# A minibinder against an Asgard DinB-like domain

## The starting interface

The starting design was a 63-residue minibinder, an opening loop followed by three helices, modelled against a DinB-like domain-containing protein from the Asgard group.

Target: MQYTTKTFLKKMKYRRKHWDSLINTIIKKRLDKEKISEKWYFKDVICHITWYDIEVLKALETKSIVESKFWNASISERNEMIFNDTQEITLDKILKESKRVFKDLINKIEDLSDEDLNSDEYIKRKSDKRITWDFVGANDFWHFEDHEDVLIERFDLDYGM

Starting binder: LRVRFGFKSDELVSAALALSGPPSEDEEVIARIPDPAEAAVVRAFADYRRARRQADIEDDLEQ

Co-folded model of the target and the binder:
């Protein structure tokens, strides 16, 4: 078995701490007030990651993504869905929701056995198999690491050194 | 110094942010970029993120 629940939770918490530090830096520098791209502000990145964590949590709770509108949509469609649904949410509100959702995700992973965490059948999928920890990691901490790279370059930050 | 990928436009930043999905969908994002030089920037980032993730997993699994 490649991960235990204990070692995977340690990784999740360690990676989240790094992400939270970048959030604080961006806010301190008032970079949340600057456009990241044509339509996106920092709030939109937080909403995007938060929605992925919400959908991961739902998938763990229901043990299936077969009928999930979100997971069956293309990347482009998901990004548009999230953007359109979140234009009214403030940065302060989504930061609070991000923390709450992450805590709920941690609690859910704590309840998984090592076997369920390493299973490629714990979450039912339409056509392929995917290990639980790979699904969670890809949509949580590896997801915000990808955005960290973009934010660090876009804002010319001296971060991660 | 930190690696710079060359995200010089809003369109490139948007494309890079869209790569948060599975690797099989990276080609969908890259295929929509009409300028070959810009597509190459996004492809380099896609390759970098995949290699970093694989290295991260391998470090966790070392015996």
């Amino acid at each position: 078995m490649q991960y235990t629940t204990k070692t995977f939770l340690k990784k999740m918490k360690y990676r989240r701490k790094h992400w939270d530090s970048l959030i604080n830096t961006i806010i301190k520098k008032r970079l949340d007030k600057e456009k990241i791209s044509e339509k996106w502000y920092f709030k939109d990145v937080i909403c995007h990651i938060t929605w992925y964590d919400i959908e991961v949590l739902k998938a763990l709770e229901t043990k299936s993504i077969v009928e999930s509108k979100f997971w069956n949509a293309s990347i482009s469609e998901r990004n548009e869905m999230i953007f359109n649904d979140t234009q009214e949410i403030t940065l302060d509100k989504i930061l609070k929701e991000s923390k709450r959702v992450f805590k709920d995700l941690i609690n859910k992973i704590e309840d998984l056995s090592d076997e369920d965490l390493n299973s490629d059948e714990y979450i039912k999928r339409k056509s392929d198999k995917r290990i639980t920890w790979d699904f969670v990691g890809a949509n949580d901490f590896w997801h915000f690491e990808d955005h960290e790279d973009v934010l660090i370059e876009r804002f010319d930050l001296d971060y991660g050194m | 110094l930190r690696v710079r990928f060359g995200f010089k436009s809003d369109e490139l930043v948007s494309a890079a942010l869209a790569l948060s999905g599975p690797p099989s969908e990276d080609e969908e994002v890259i295929a929509r970029i009409p300028d070959p030089a810009e597509a190459a920037v996004v492809r380099a980032f896609a390759d970098y993120r995949r290699a970093r993730r694989q290295a991260d997993i391998e470090d966790d699994l070392e015996q």

The binder's opening loop lay along target residues I152 to L157. Helix 1 rested on the target's I36, S37, W40 and V150, and helix 2 touched target I75 and S76. Helix 3 offered arginines to target D146 and D149, then ran past target W133 and W142 toward the start of that chain.

Every structure and every effect on binding here came from computation, not experiment. Each step mutated the best design so far, which we'll call the parent sequence. Mutations always refer to the binder.

## Helix 3 and the edge of helix 1

In step 1, the binder bearing R49Y and R52Y was predicted to engage the target less tightly than the parent sequence did. Both helix 3 arginines had formed salt bridges with target D146, and R52 also with D149. The new Y49 kept only the packing, while Y52 hydrogen-bonded to target R15 and E145. Neutral rings were probably a poor trade for positive charge on this acidic patch.

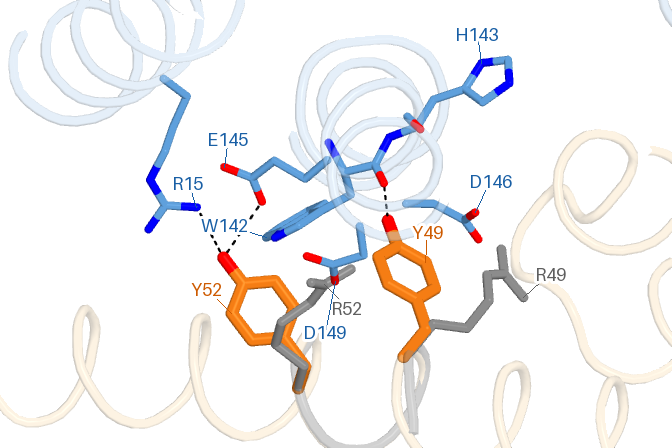
R49Y and R52Y near target R15, E145, D146 and D149, with old side chains gray, new ones orange and target residues blue. The close-ups each come from a single predicted structure, whose polar contacts are dashed; some don't hold up in repeat predictions, and the text doesn't count them.

With L19Y and E28I, in step 2, the modelled binder appeared to bind less tightly. Just past helix 1, L19 had only grazed target D146, whereas tyrosine packed against target H48, Y52 and H143 and hydrogen-bonded to N79. On helix 2, isoleucine gave up a faint touch on target S74. The contacts, richer on balance, did not explain the decline.

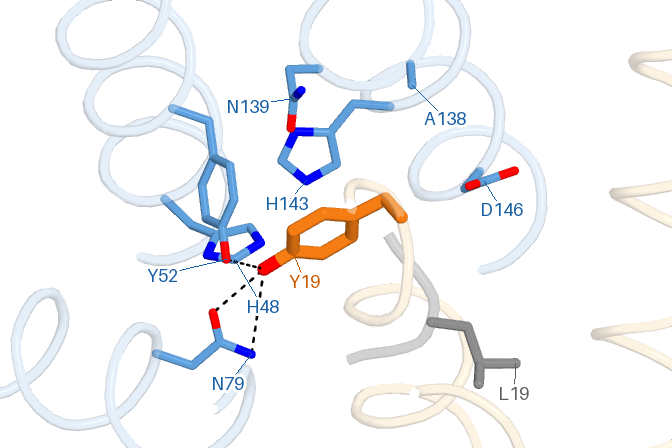
L19Y among target H48, Y52, N79 and H143, with the old binder laid onto the new pose.

## The opening loop and helix 1

Against the parent sequence, step 3's R2Y, V13E and L19H were predicted to leave a much poorer binder. Binder R2 had paired with target D156 and hydrogen-bonded to the L157 backbone; tyrosine did neither. Glutamate at 13 loosened valine's packing on target I36 and S37, and histidine at 19 made only glancing contacts. Losing an anchor while putting charge into a packing site may have compounded the damage.

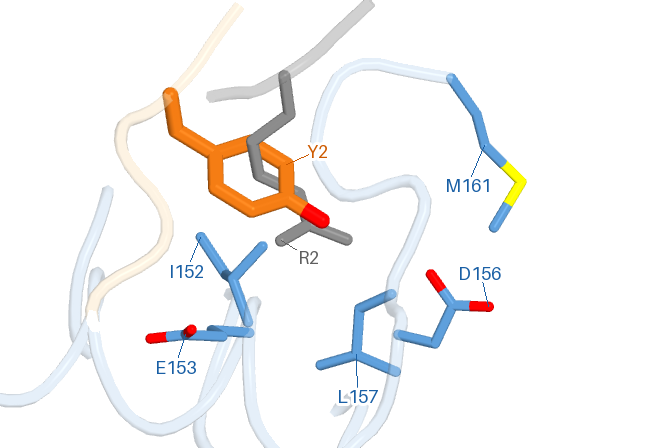
R2Y beside target I152, E153, D156 and L157.

Step 4 brought V13Y and S14Q, and the predicted verdict was an improvement. Tyrosine traded valine's contact with target I36 for packing on V150 and R154, plus a hydrogen bond to the R154 backbone. Glutamine kept serine's hydrogen bond to target S37, packed on W40 and bonded to the K39 backbone. Longer side chains on helix 1 seemed to reach partners the short ones had missed. Both mutations were carried forward.

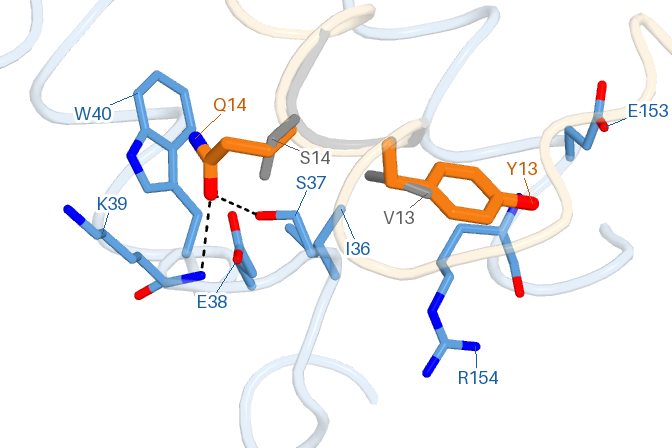
V13Y and S14Q near target S37, K39, W40 and R154.

## Contacts across the helices

In step 5, the binder bearing F7V, A18V and I57A was predicted to engage the target far less tightly than its parent. Binder F7 had packed on target E153, A18 had brushed target I75 and N79, and I57 had rested on target W133 and W142. The mutant could not be placed with confidence, so its contacts were unknown. Shrinking two hydrophobic side chains was one plausible cause.

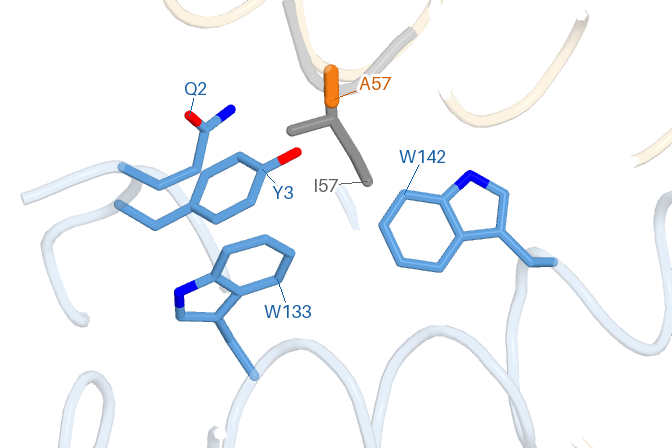
I57A beside target W133 and W142.

With R32Q, R53L and L61K, in step 6, the binder appeared in the model to bind much less tightly. Glutamine lost the hydrogen bond from binder R32 to target S76. Leucine at 53 still packed on target W142 but surrendered a salt bridge to D134. Lysine at 61 touched target Q2, no longer M1 or Y3. Any of these losses could have contributed.

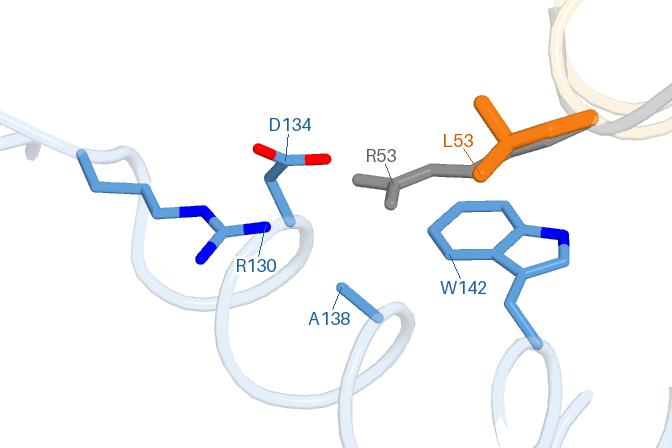
R53L among target R130, D134, A138 and W142.

Step 7's A18G, V29I and E38D were predicted to leave a better binder than the parent sequence. Where alanine had only brushed the target, G18 made a backbone hydrogen bond to target N79. On helix 2, I29 packed on target I75, which valine had scarcely reached. Binder position 38 had no lasting contact either way. A closer fit around I75 and N79 was the likely benefit, though no mutation was tested alone. All three were kept.

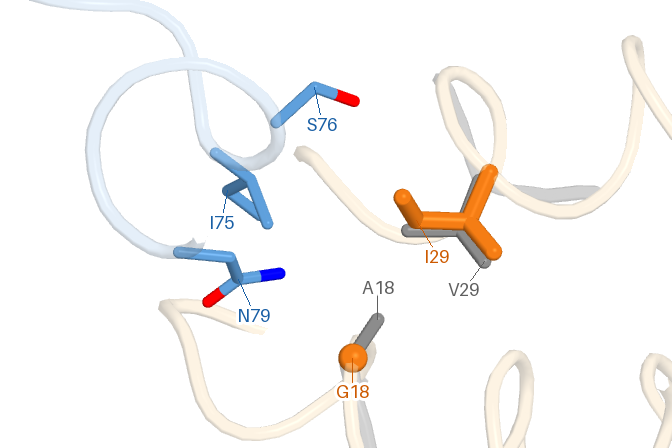
A18G and V29I near target I75, S76 and N79.

## Helix 1 and its flanking loops

For step 8, with V3I, Y13V and Q14D, the computed result was a setback. Binder position 3 only skimmed target E153, before and after. Valine at 13 returned to target I36 and S37, abandoning V150 and R154. Aspartate at 14 lost glutamine's hydrogen bonds to target S37 and K39, perhaps because it was shorter and brought negative charge near target E38.

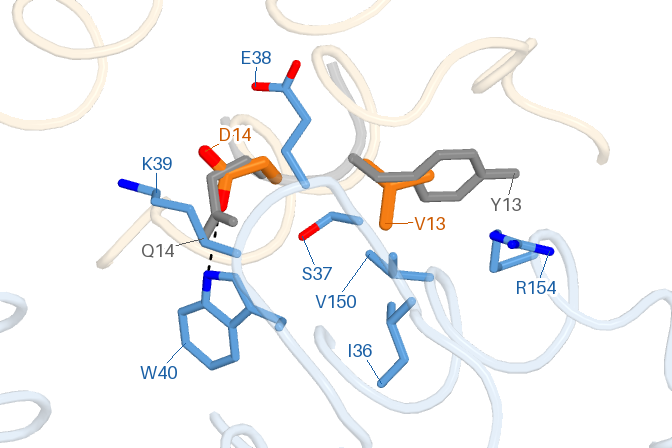
Y13V and Q14D near target I36, S37, W40 and R154.

In step 9, the binder bearing Y13V and Q14S was predicted to engage the target far less tightly than the parent did. This undid step 4: binder S14 held only target S37, and V13 again fell short of target R154. The reversal supported the value of the pair, although the contacts did not explain why it cost more than step 8.

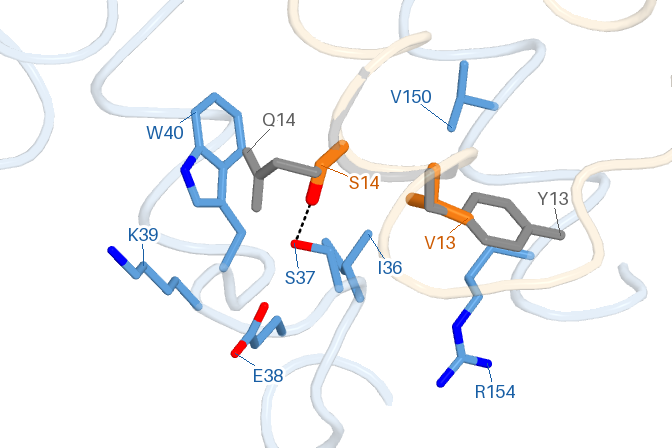
Y13V and Q14S near target S37, K39, W40 and R154.

With D10Q and E28V, step 10's binder appeared to bind less tightly in the prediction. Glutamine preserved aspartate's contacts with target S37 and E38 and added a hydrogen bond to the S37 backbone. Binder E28, however, was by now hydrogen-bonding to target S74, S76 and the I75 backbone, and valine lost all of that. As in step 2, a hydrophobic residue at 28 accompanied a decline, suggesting that this polar spot suited glutamate.

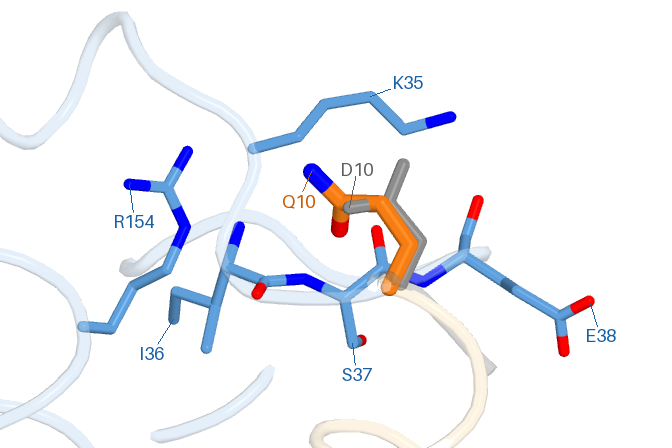
D10Q beside target I36, S37 and E38.

Against the parent sequence, R4H and G18K in step 11 were expected to leave a much poorer binder. Histidine still packed on target E153 but lost arginine's salt bridge to D156. Lysine at 18 forfeited the backbone hydrogen bond to target N79. Considering valine in step 5 as well, there may have been little room at 18, though both cases involved other mutations.

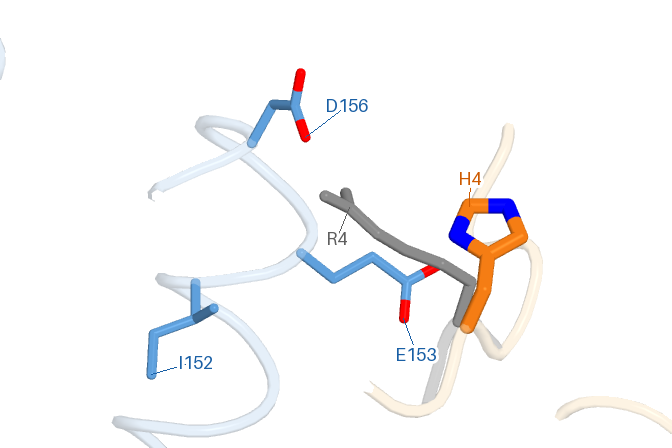
R4H beside target I152, E153 and D156.

Step 12 made a single mutation, P22D, and the computed verdict was an improvement. Neither residue, in the loop before helix 2, held a lasting contact with the target. Far away, binder F5 gained packing on target D149. The effect may have been indirect, through loop shape or charge, but the contacts did not settle it. P22D joined the parent sequence.

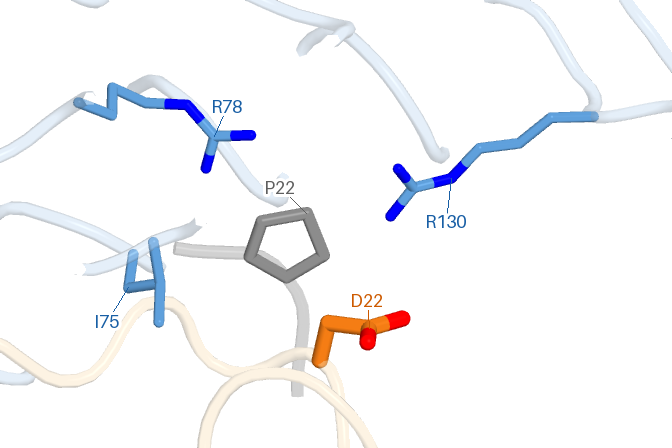
P22D with target I75, R78 and R130.

## Along helix 3

In step 13, the binder bearing R53K was predicted to engage the target about as tightly as the parent did. Lysine lost arginine's packing on target A138 and its hydrogen bond to the D134 backbone, but kept the D134 salt bridge and the packing on W142. Beside the leucine of step 6, this suggested that positive charge mattered more than arginine's particular shape. The parent kept R53.

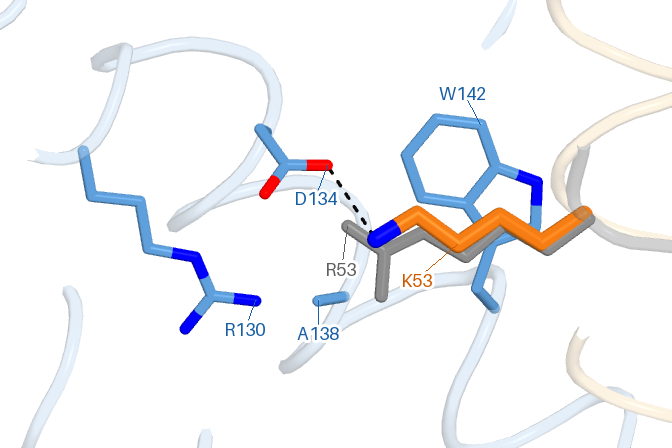
R53K among target R130, D134, A138 and W142.

With R32K, I57F and D60E, in step 14, the modelled binder appeared to bind less tightly. Lysine at 32 lost the hydrogen bond to target S76. Phenylalanine at 57 stayed on target W133 but left W142 for M1 and Y3. Glutamate at 60 kept its bonds to target Y3 and K11 but lost the packing on them. These conservative swaps probably disturbed a fit that depended on side-chain shape.

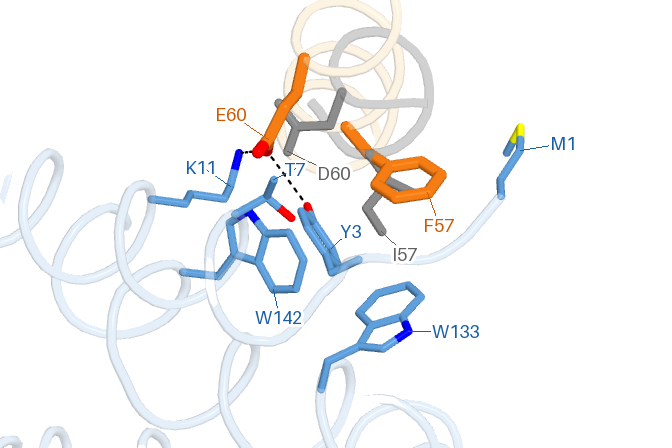
I57F and D60E near target Y3, K11, W133 and W142.

## Helix 1 and neighboring contacts

Step 15's Y13V and Q14D were predicted to leave a poorer binder than the parent sequence. Valine again lost target V150 and R154. Aspartate did hydrogen-bond to target S37 this time, but missed glutamine's contacts with E38, K39 and W40. Since binder position 3 was untouched, V3I had evidently not been needed for the setback in step 8.

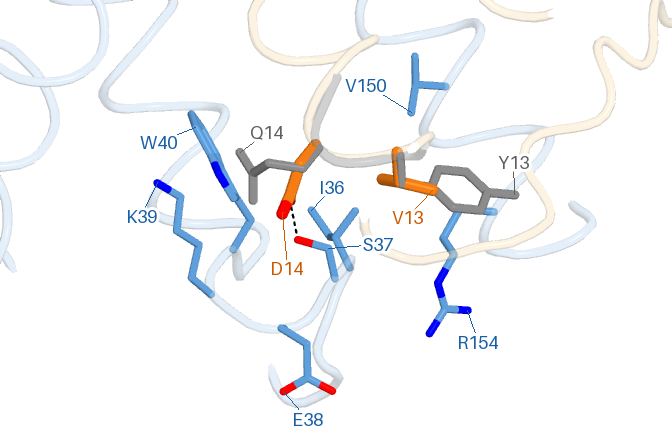
Y13V and Q14D near target S37, K39, W40 and V150.

For R4Q, Y13F and E25V, in step 16, the prediction was a setback. Phenylalanine kept tyrosine's packing but, lacking the hydroxyl, lost the hydrogen bond to the target's R154 backbone. Glutamine at 4 lost the salt bridge to target D156, and valine at 25 kept its packing on target I75 but lost the bridge to R78. Each mutation removed a polar link, so none could be singled out.

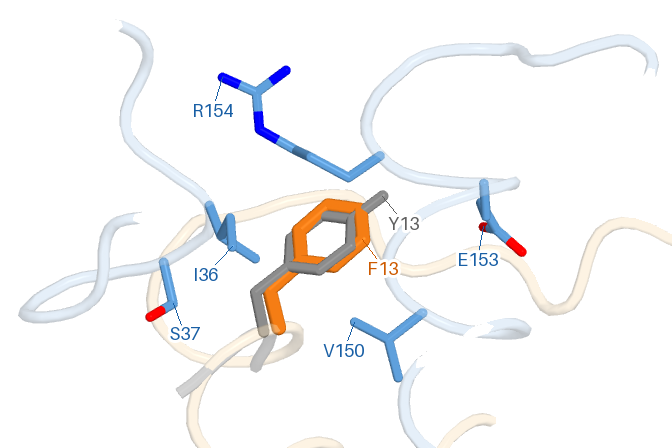
Y13F among target S37, V150, E153 and R154.

In step 17, the binder bearing E11Q, Q14V and D56N was predicted to engage the target less tightly than the parent did. Glutamine at 11 removed a likely repulsion from target E38. But valine at 14 could not make glutamine's hydrogen bonds and only grazed target S37, while asparagine at 56 lost a salt bridge to target K11 and a hydrogen bond to W142. Those losses presumably outweighed any relief.

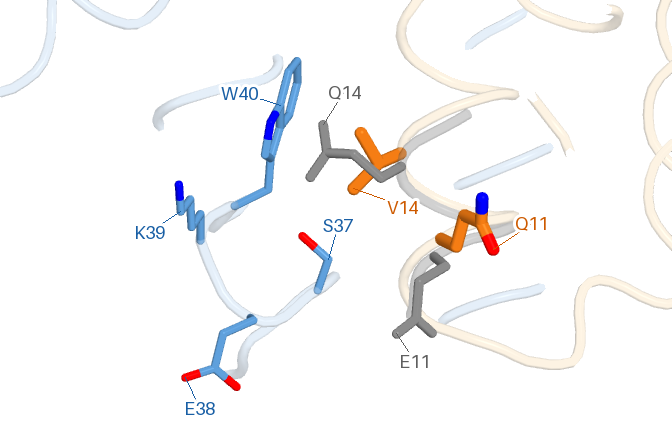
Q14V and E11Q near target S37, E38, K39 and W40.

## The whole interface

The best design came from step 12 and carried V13Y, S14Q, A18G, P22D, V29I and E38D. It was predicted to bind far better than the start, with a confidently modelled interface.

Final binder: LRVRFGFKSDELYQAALGLSGDPSEDEEIIARIPDPADAAVVRAFADYRRARRQADIEDDLEQ

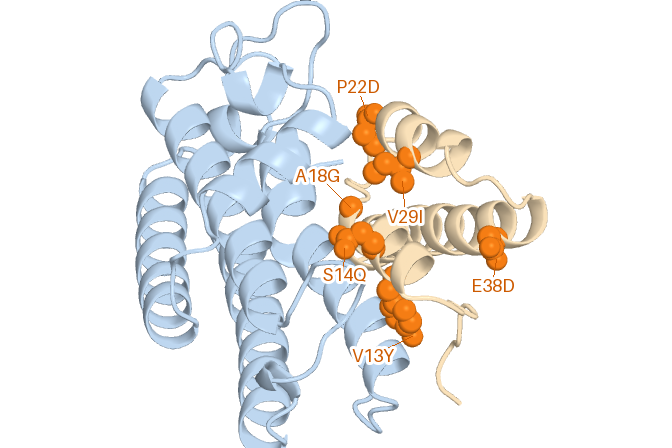
The final complex, with the target pale blue, the binder pale orange and side chains that differ from the start as orange spheres.

So what did this target want? Most mutations came in groups, so the preferences at individual positions remain inferences.

On helix 1, the predictions favored long side chains with polar tips: tyrosine at 13, reaching target V150 and R154, and glutamine at 14, spanning target S37 to W40. Binder L17 supplied hydrophobic packing beside them, and glycine at 18 sat close to target N79. The predictions also favored aspartate over proline at 22, for reasons that remained unclear.

Facing the target's acidic residues, they favored positive charge: binder R2 and R4 for target D156, R49 and R52 for the patch around target D146, and arginine or lysine at 53 for target D134. Binder residues 5 to 7 held target E153 through backbone hydrogen bonds.

Elsewhere, the favored design set isoleucine at 29 on target I75 and at 57 on the target's W133 and W142. Binder E25, E28 and R32 bonded to target S76 or R78, and binder D56 and D60 paired with target K11.

The predictions argued against shortening 13 and 14, enlarging 18, making 28 hydrophobic, or swapping salt-bridging residues for neutral ones. Nor did extra contacts guarantee a predicted gain, as the step with tyrosine at 19 showed.